# Shaping a nanobody interface against the copper chaperone CopZ

The target was CopZ from Aquamicrobium aerolatum, a member of a family of small proteins that carry copper within cells.

Target sequence: MEISLNIEGMTCGGCKAAVERILLAQPGISMASVDLANGSAIVTAGTGTAPQTVADALTAAGYTARVQN

Starting nanobody (VHH): QVQLVETGGGSVQAGDSLTLSCAASERTSSFVAMGWYRQVPGKEREPVAALFPKGDVINYADSVEGRFTISRDNAKNTMYLRMSSLKPEDTAVYYCAALEIIDGDDFDDYWGQGTQVTVSS

Here is the predicted structure of the unmutated complex.
């Protein structure tokens, strides 16, 4: 399934790479595409992955994130 | 330079339990993510459990949910993976890993050397 996130605190290209790495460290995530300009990301995940847990992991890592519908 | 060392691997029978340990050479509060990965020969390394320390966020792969438990002992700078109800499909090299965000938007990955877990039917 596809999860859309809003992400705060991404101010540079390195932040994009860091956020992508954090997303891909999570079990069940197969793809992460970060849009630095819009402060958002799209994540491809297995059906057992809870979208809020993905957002919580980014928030815990220092990039405040919310699930977007 | 932080070093991660895994211990606790070995050969066990299906249904057994095993606990892996991952000791860090020094304390670092800058780790933003920690976890366990595994790799079966001929396949890519996959995350099985992830821990995000600041928020105590923990994620497990579906294949290990309910059987594996990640934990840590901050006094010992050690992370653990308790594996119960082991199956032959859990046979792999297990790696611990940590991610640190570097000032100025860079990041470092830290990986252990790997420890073999073999589960016989």
């Amino acid at each position: 399934m596809e999860i859309s996130l809003n992400i705060e605190g991404m101010t540079c290209g390195g932040c994009k790479a860091a956020v992508e790495r954090i997303l891909l460290a999570q079990p069940g995530i197969s793809m992460a595409s970060v849009d630095l300009a819009n402060g958002s990301a799209i994540v491809t995940a297995g059906t057992g992955t809870a979208p809020q847990t993905v957002a919580d992991a980014l928030t815990a890592a220092g990039y405040t994130a919310r699930v977007q519908n | 330079q932080v070093q991660l060392v895994e211990t606790g691997g070995g050969s066990v029978q299906a249904g057994d339990s095993l606990t892996l340990s991952c000791a860090a050479s020094e304390r670092t509060s800058s780790f933003v993510a920690m976890g366990w990965y595994r790799q079966v020969p001929g396949k890519e390394r996959e995350p099985v459990a992830a821990l995000f320390p600041k928020g105590d966020v923990i994620n497990y792969a579906d294949s290990v949910e309910g059987r594996f438990t990640i934990s840590r002992d901050n006094a010992k700078n050690t992370m653990y993976l308790r594996m119960s109800s082991l199956k032959p499909e859990d046979t792999a090299v297990y790696y611990c890993a940590a991610l640190e965000i570097i000032d100025g938007d860079d990041f470092d990955d830290y990986w252990g050397q790997g420890t073999q877990v073999t589960v016989s039917s």

The site on the target comprised a helix spanning G14 to A25, the flanking loop residues C12, G13, Q26 and P27, and a second helix spanning T53 to A61, with G48 and Y63 in loops nearby. Numbering is sequential along each chain and follows no antibody scheme. All structures and binding outcomes described here were computed, not measured.

## CDR1 and CDR2 against the target helices

Trial 1 introduced V32L and A50N into the starting design, where V32 rested against target A61 and A50 grazed target A25 and P27. Under these substitutions, predicted affinity went down. No reliable binding geometry emerged, so crowding by the larger side chains was only a possibility.

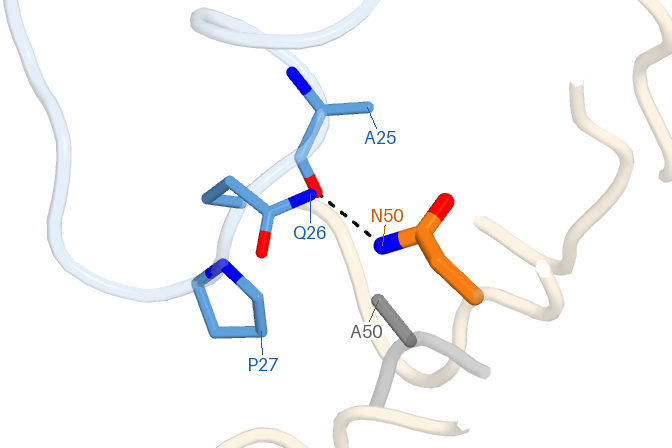
A50N beside target A25, Q26 and P27, with the old side chain gray, the new one orange and target residues blue. The close-ups each come from a single predicted structure, whose polar contacts are dashed; the text follows the consensus of the predictions, so the two can differ.

Trial 2 combined V32K, again at the contact with target A61, and F52L, replacing a ring that lay against target Q26 and A57. In terms of modelled binding, this was a large step backward. The variant could not be placed with confidence; a lysine charge may have been costly beside a nonpolar alanine.

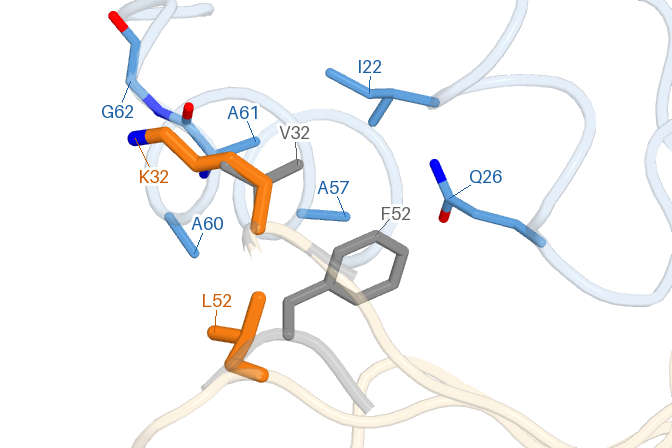
F52L and V32K, overlaid on the earlier design's pose, near target Q26, A57 and A61.

## CDR3 along the first helix and its cysteine loop

Trial 3 made F52M, G104K, D105G and E109's introduction through D109E. F52 had met target Q26 and A57, G104 had no stable partner, D105 lay against target C12 and G14, and D109 formed a salt bridge with target R21. Benchmarked against the starting design, the variant ranked higher for predicted binding and became the current lead.

M52 now covered target A57 and A60, the K104 backbone hydrogen-bonded to that of target G14, and G105 sat lightly by the target cysteines. E109 kept the salt bridge and also packed against target R21, which gained a hydrogen bond from framework Y37. Glycine at 105 may have let the backbones approach, although no substitution was isolated.

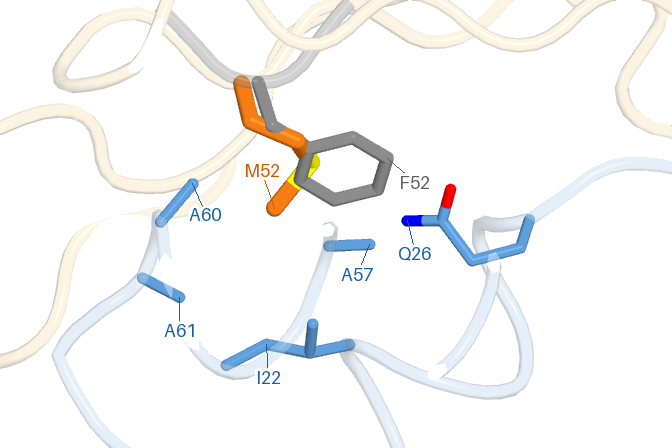
F52M among target Q26, A57, A60 and A61.

Trial 4 tested I101Y and K104T. I101 had brushed target A18 and Y63, while K104 held the backbone bond to target G14. The computed call was that binding was sharply down. No dependable pose remained to explain this, though tyrosine may have been too bulky at 101.

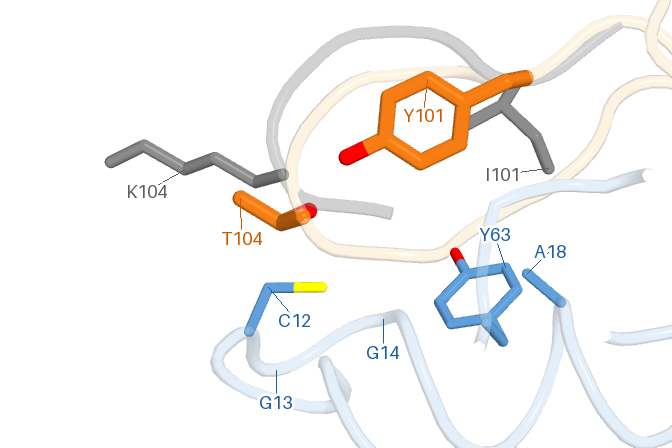
I101Y and K104T, overlaid on the earlier design's pose, near target G14, A18 and Y63.

Trial 5 brought V32G, V57N, I101R and D106Q. V32 had contacted target I22 and A61, and V57 target D56 and A60; I101 grazed target A18 and Y63, and D106 target G14. The variant's expected affinity was far lower than the current lead's. Its placement was uncertain, plausibly because several hydrophobic side chains were lost together.

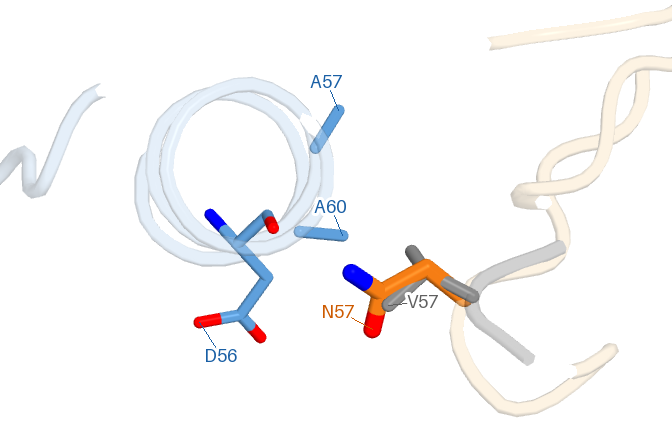
V57N, overlaid on the earlier design's pose, beside target D56, A57 and A60.

Trial 6 comprised T28I, K54R, D103S and G105D. T28 and D103 had no lasting contacts, K54 skimmed target A60, and G105 lightly touched target C12, G14, C15 and A18. Under these substitutions, predicted affinity fell. Of the four positions, only 105 changed its contacts, losing target C15 and A18, which suggested that aspartate fitted there less well than glycine.

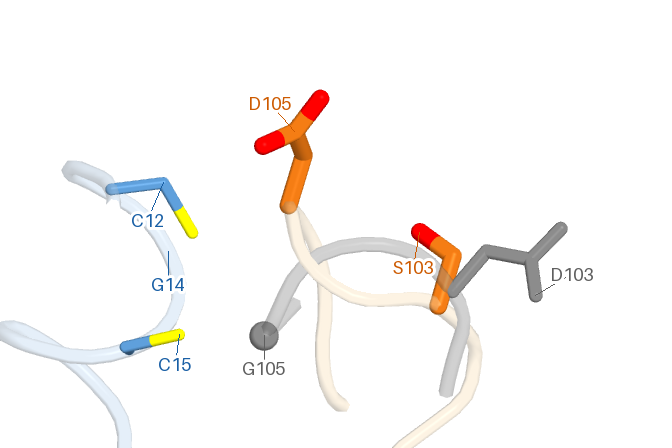
G105D and D103S with target C12, G14 and C15.

Trial 7 paired L99I with D106Y. L99 had rested on target R21 and I22, whereas D106 scarcely reached target G14. In terms of modelled binding, the pair improved on the current lead and was carried forward. I99 kept the same partners, Y106 lay against target G13 and G14, and K104 gained a backbone hydrogen bond to target G13. Glycines leave the backbone accessible to a flat ring, making tyrosine the likelier contributor.

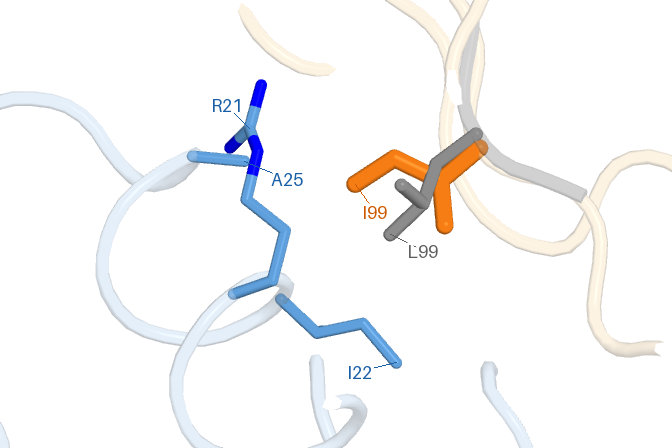
L99I beside target R21, I22 and A25.

Trial 8 made Y106R and F107L, replacing the ring over target G13 and G14 and the ring against target A17, A18 and R21. Benchmarked against the current lead, the variant ranked lower for predicted binding. R106 found no stable partner, L107 lost target A17, and the K104 bond to target G13 disappeared. The aromatic pair seemed to help seat CDR3.

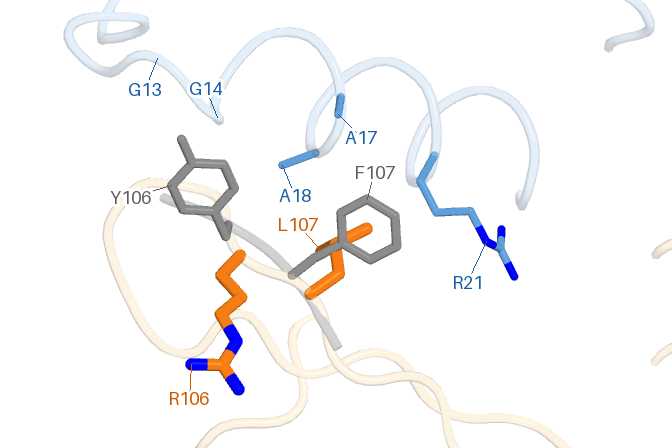
F107L and Y106R with target G13, G14, A17, A18 and R21.

## The nonpolar centre and its borders

Trial 9 introduced A33V and E100R, at positions that had made no consistent contact with the target. The computed call was that binding was up, and both substitutions joined the current lead. V33 reached target I22, which I99 no longer packed against, and M52 gained target Q26. R100 still had no steady partner, so hydrophobic filling by valine was the simpler explanation, although an effect of the charge reversal could not be excluded.

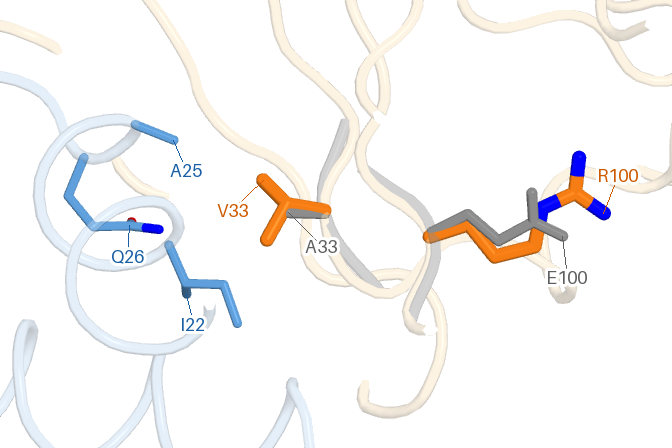
A33V and E100R with target I22, A25 and Q26.

Trial 10 tested I101Q and Y106D. I101 had lightly met target A18, I22 and Y63, and Y106 covered target G13 and G14. The variant's expected affinity was lower than the current lead's. Q101 hydrogen-bonded to target Y63, but D106 disengaged and K104 lost its backbone bonds. The new polar contact apparently did not compensate for the loosened loop.

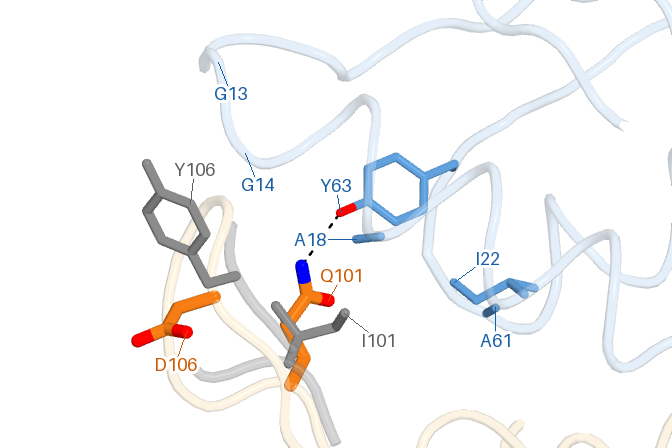
I101Q and Y106D with target G13, G14, A18, I22 and Y63.

Trial 11 applied K54R and G105D, where K54 had grazed target A60 and G105 target C12, G14, C15, A18 and Y63. Under this pair, predicted affinity declined. R54 behaved like the lysine, whereas D105 only brushed target C12 and G14; K104 lost its backbone bonds and Y106 left target G13. As in trial 6, aspartate probably displaced the loop, though it was never separated from K54R.

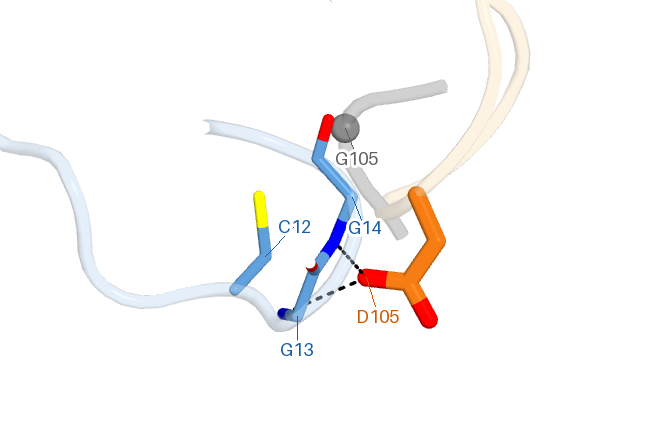
G105D beside target C12, G13 and G14.

Trial 12 combined V57Y and I101W. V57 had rested on target D56 and A60, and I101 had skimmed target A18, I22 and Y63. In terms of modelled binding, this was a major setback. Y57 exchanged target A60 for A57, and W101 pressed more closely on the isoleucine's partners, but V32 lost target I22 and the K104 backbone bonds broke. Added bulk seemingly bought local packing at the expense of the wider fit.

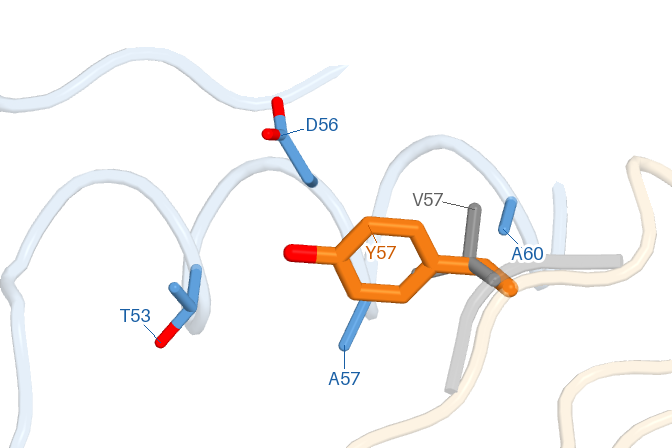
V57Y beside target T53, D56, A57 and A60.

Trial 13 made V33L, at the contact with target I22, and G105Y, where glycine lay lightly by the target cysteines. Benchmarked against the current lead, the variant ranked far lower for predicted binding. L33 reached target I22 and A25, and Y105 met target C12, yet V32 again lost target I22 and K104 its backbone bonds. Either larger side chain could have wedged the surfaces apart.

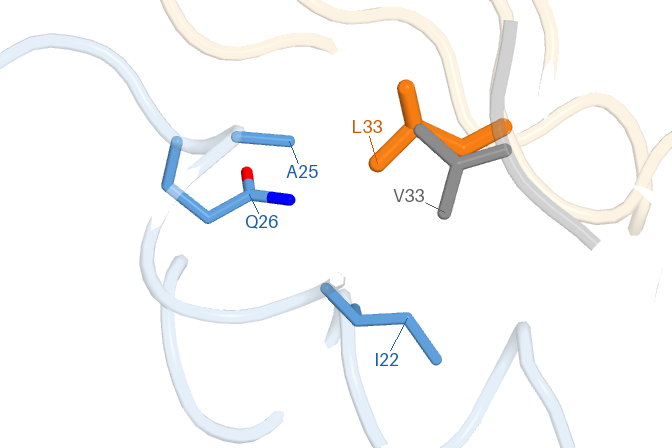
V33L beside target I22, A25 and Q26.

Trial 14 paired V33T with I101L, altering the packing against target I22 and the light contacts with target A18, I22 and Y63, respectively. The computed call was that binding was down. T33 only skimmed target I22, A25 and Q26, while L101 settled against target Y63 alone. Because size hardly changed, polarity at 33 or branching at 101 probably mattered.

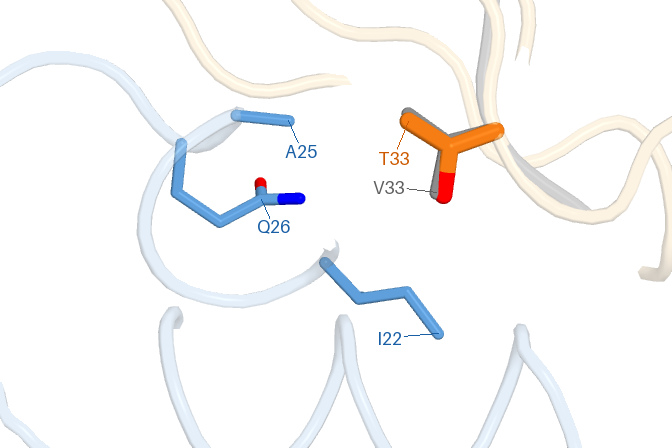
V33T beside target I22, A25 and Q26.

## The CDR3 contact face

Trial 15 comprised G55S, I99L, I101K and G105S. G55 had no stable partner, I99 lay against target R21, I101 grazed target A18, I22 and Y63, and G105 bordered the target cysteines. The variant's expected affinity was much lower than the current lead's. S55 brushed target A60, L99 kept target R21 and S105 stayed by the cysteines, but K101 disengaged. Although A50 gained target P27, the Y37 hydrogen bond and some packing by V32 and V57 were lost. A charge facing the nonpolar centre was one plausible cause.

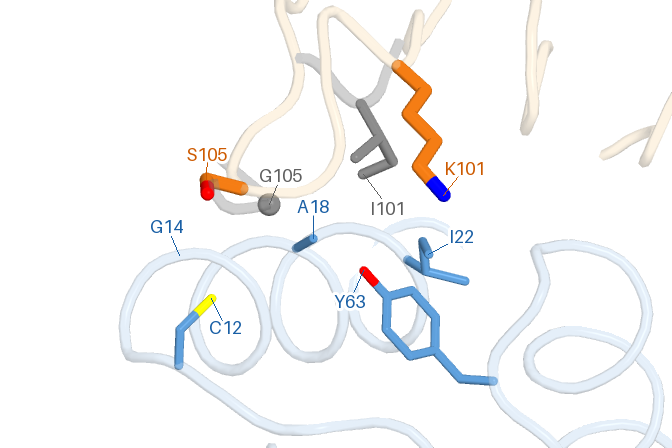
G105S and I101K with target C12, G14, A18, I22 and Y63.

Trial 16 introduced I101V and Y106S, shortening the side chain near target A18, I22 and Y63 and the one over target G13 and G14. Under these substitutions, predicted affinity dropped. V101 retained the same light contacts, but S106 merely grazed target G14 and K104 lost its bond to target G13, pointing to the missing ring as the likelier cause.

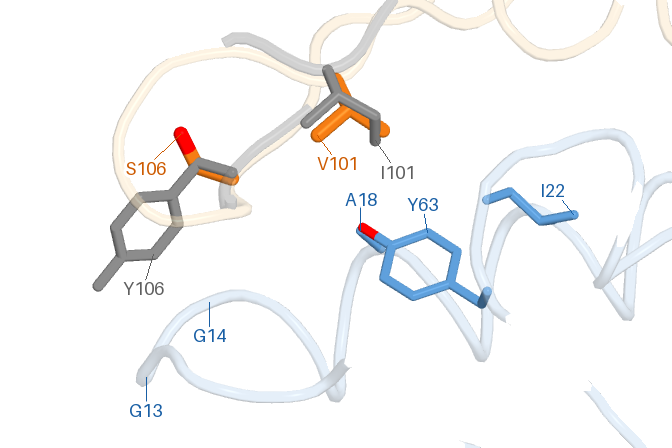
I101V and Y106S with target G13, G14, A18, I22 and Y63.

Trial 17 tested Y106L and F107Q, where Y106 had covered target G13 and G14, and F107 target A17, A18 and R21. In terms of modelled binding, this was a step backward. L106 made no lasting contact, Q107 held only target R21, and the K104 bond to target G13 was lost, although I101 packed more closely against target A18. Hydrophobicity alone seemed insufficient at 106.

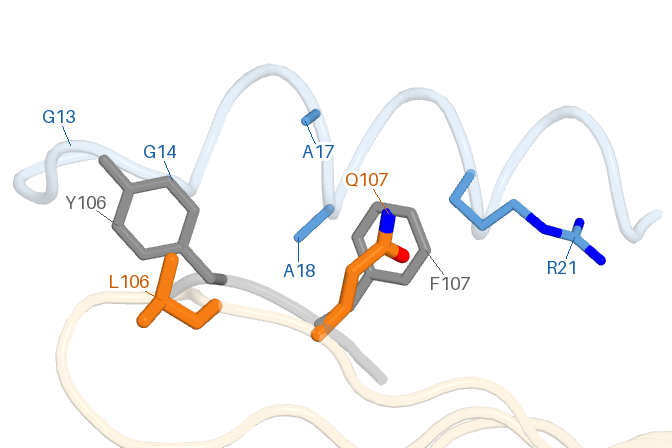
F107Q and Y106L with target G13, G14, A17, A18 and R21.

## The interface as a whole

The best design was that of trial 9, carrying A33V, F52M, L99I, E100R, G104K, D105G, D106Y and D109E. It was predicted to bind far better than the starting nanobody, and its interface was modelled with confidence.

Final sequence: QVQLVETGGGSVQAGDSLTLSCAASERTSSFVVMGWYRQVPGKEREPVAALMPKGDVINYADSVEGRFTISRDNAKNTMYLRMSSLKPEDTAVYYCAAIRIIDKGYFDEYWGQGTQVTVSS

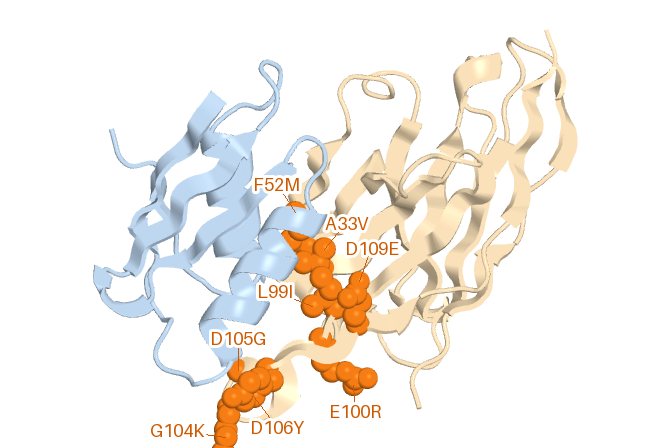
The final complex, with the target pale blue, the binder pale orange and side chains that differ from the start as orange spheres.

The predictions favored a binder whose CDR3 lay close to the start of the target's first helix. This involved backbone hydrogen bonds from position 104 to target G13 and G14, glycine at 105, and aromatic rings at 106 and 107. Target R21 was best accommodated by an acidic residue at 109, a hydrogen bond from Y37, and packing from I99 and F107. Modest nonpolar side chains suited the remaining helical surface: valines at 32 and 33 against target I22, isoleucine at 101 nearby, and M52 and V57 along the second helix. Binder P47, N59 and D62 completed the interface but were never varied.

The predictions disfavored variants that added a side chain at 105, removed the ring at 106 or 107, or placed bulkier or more polar residues at 32, 33, 57 or 101. Because substitutions always came in groups, these preferences remained inferences, but the modelled interface repeatedly fared worse when new side-chain contacts came at the cost of the backbone hydrogen bonds.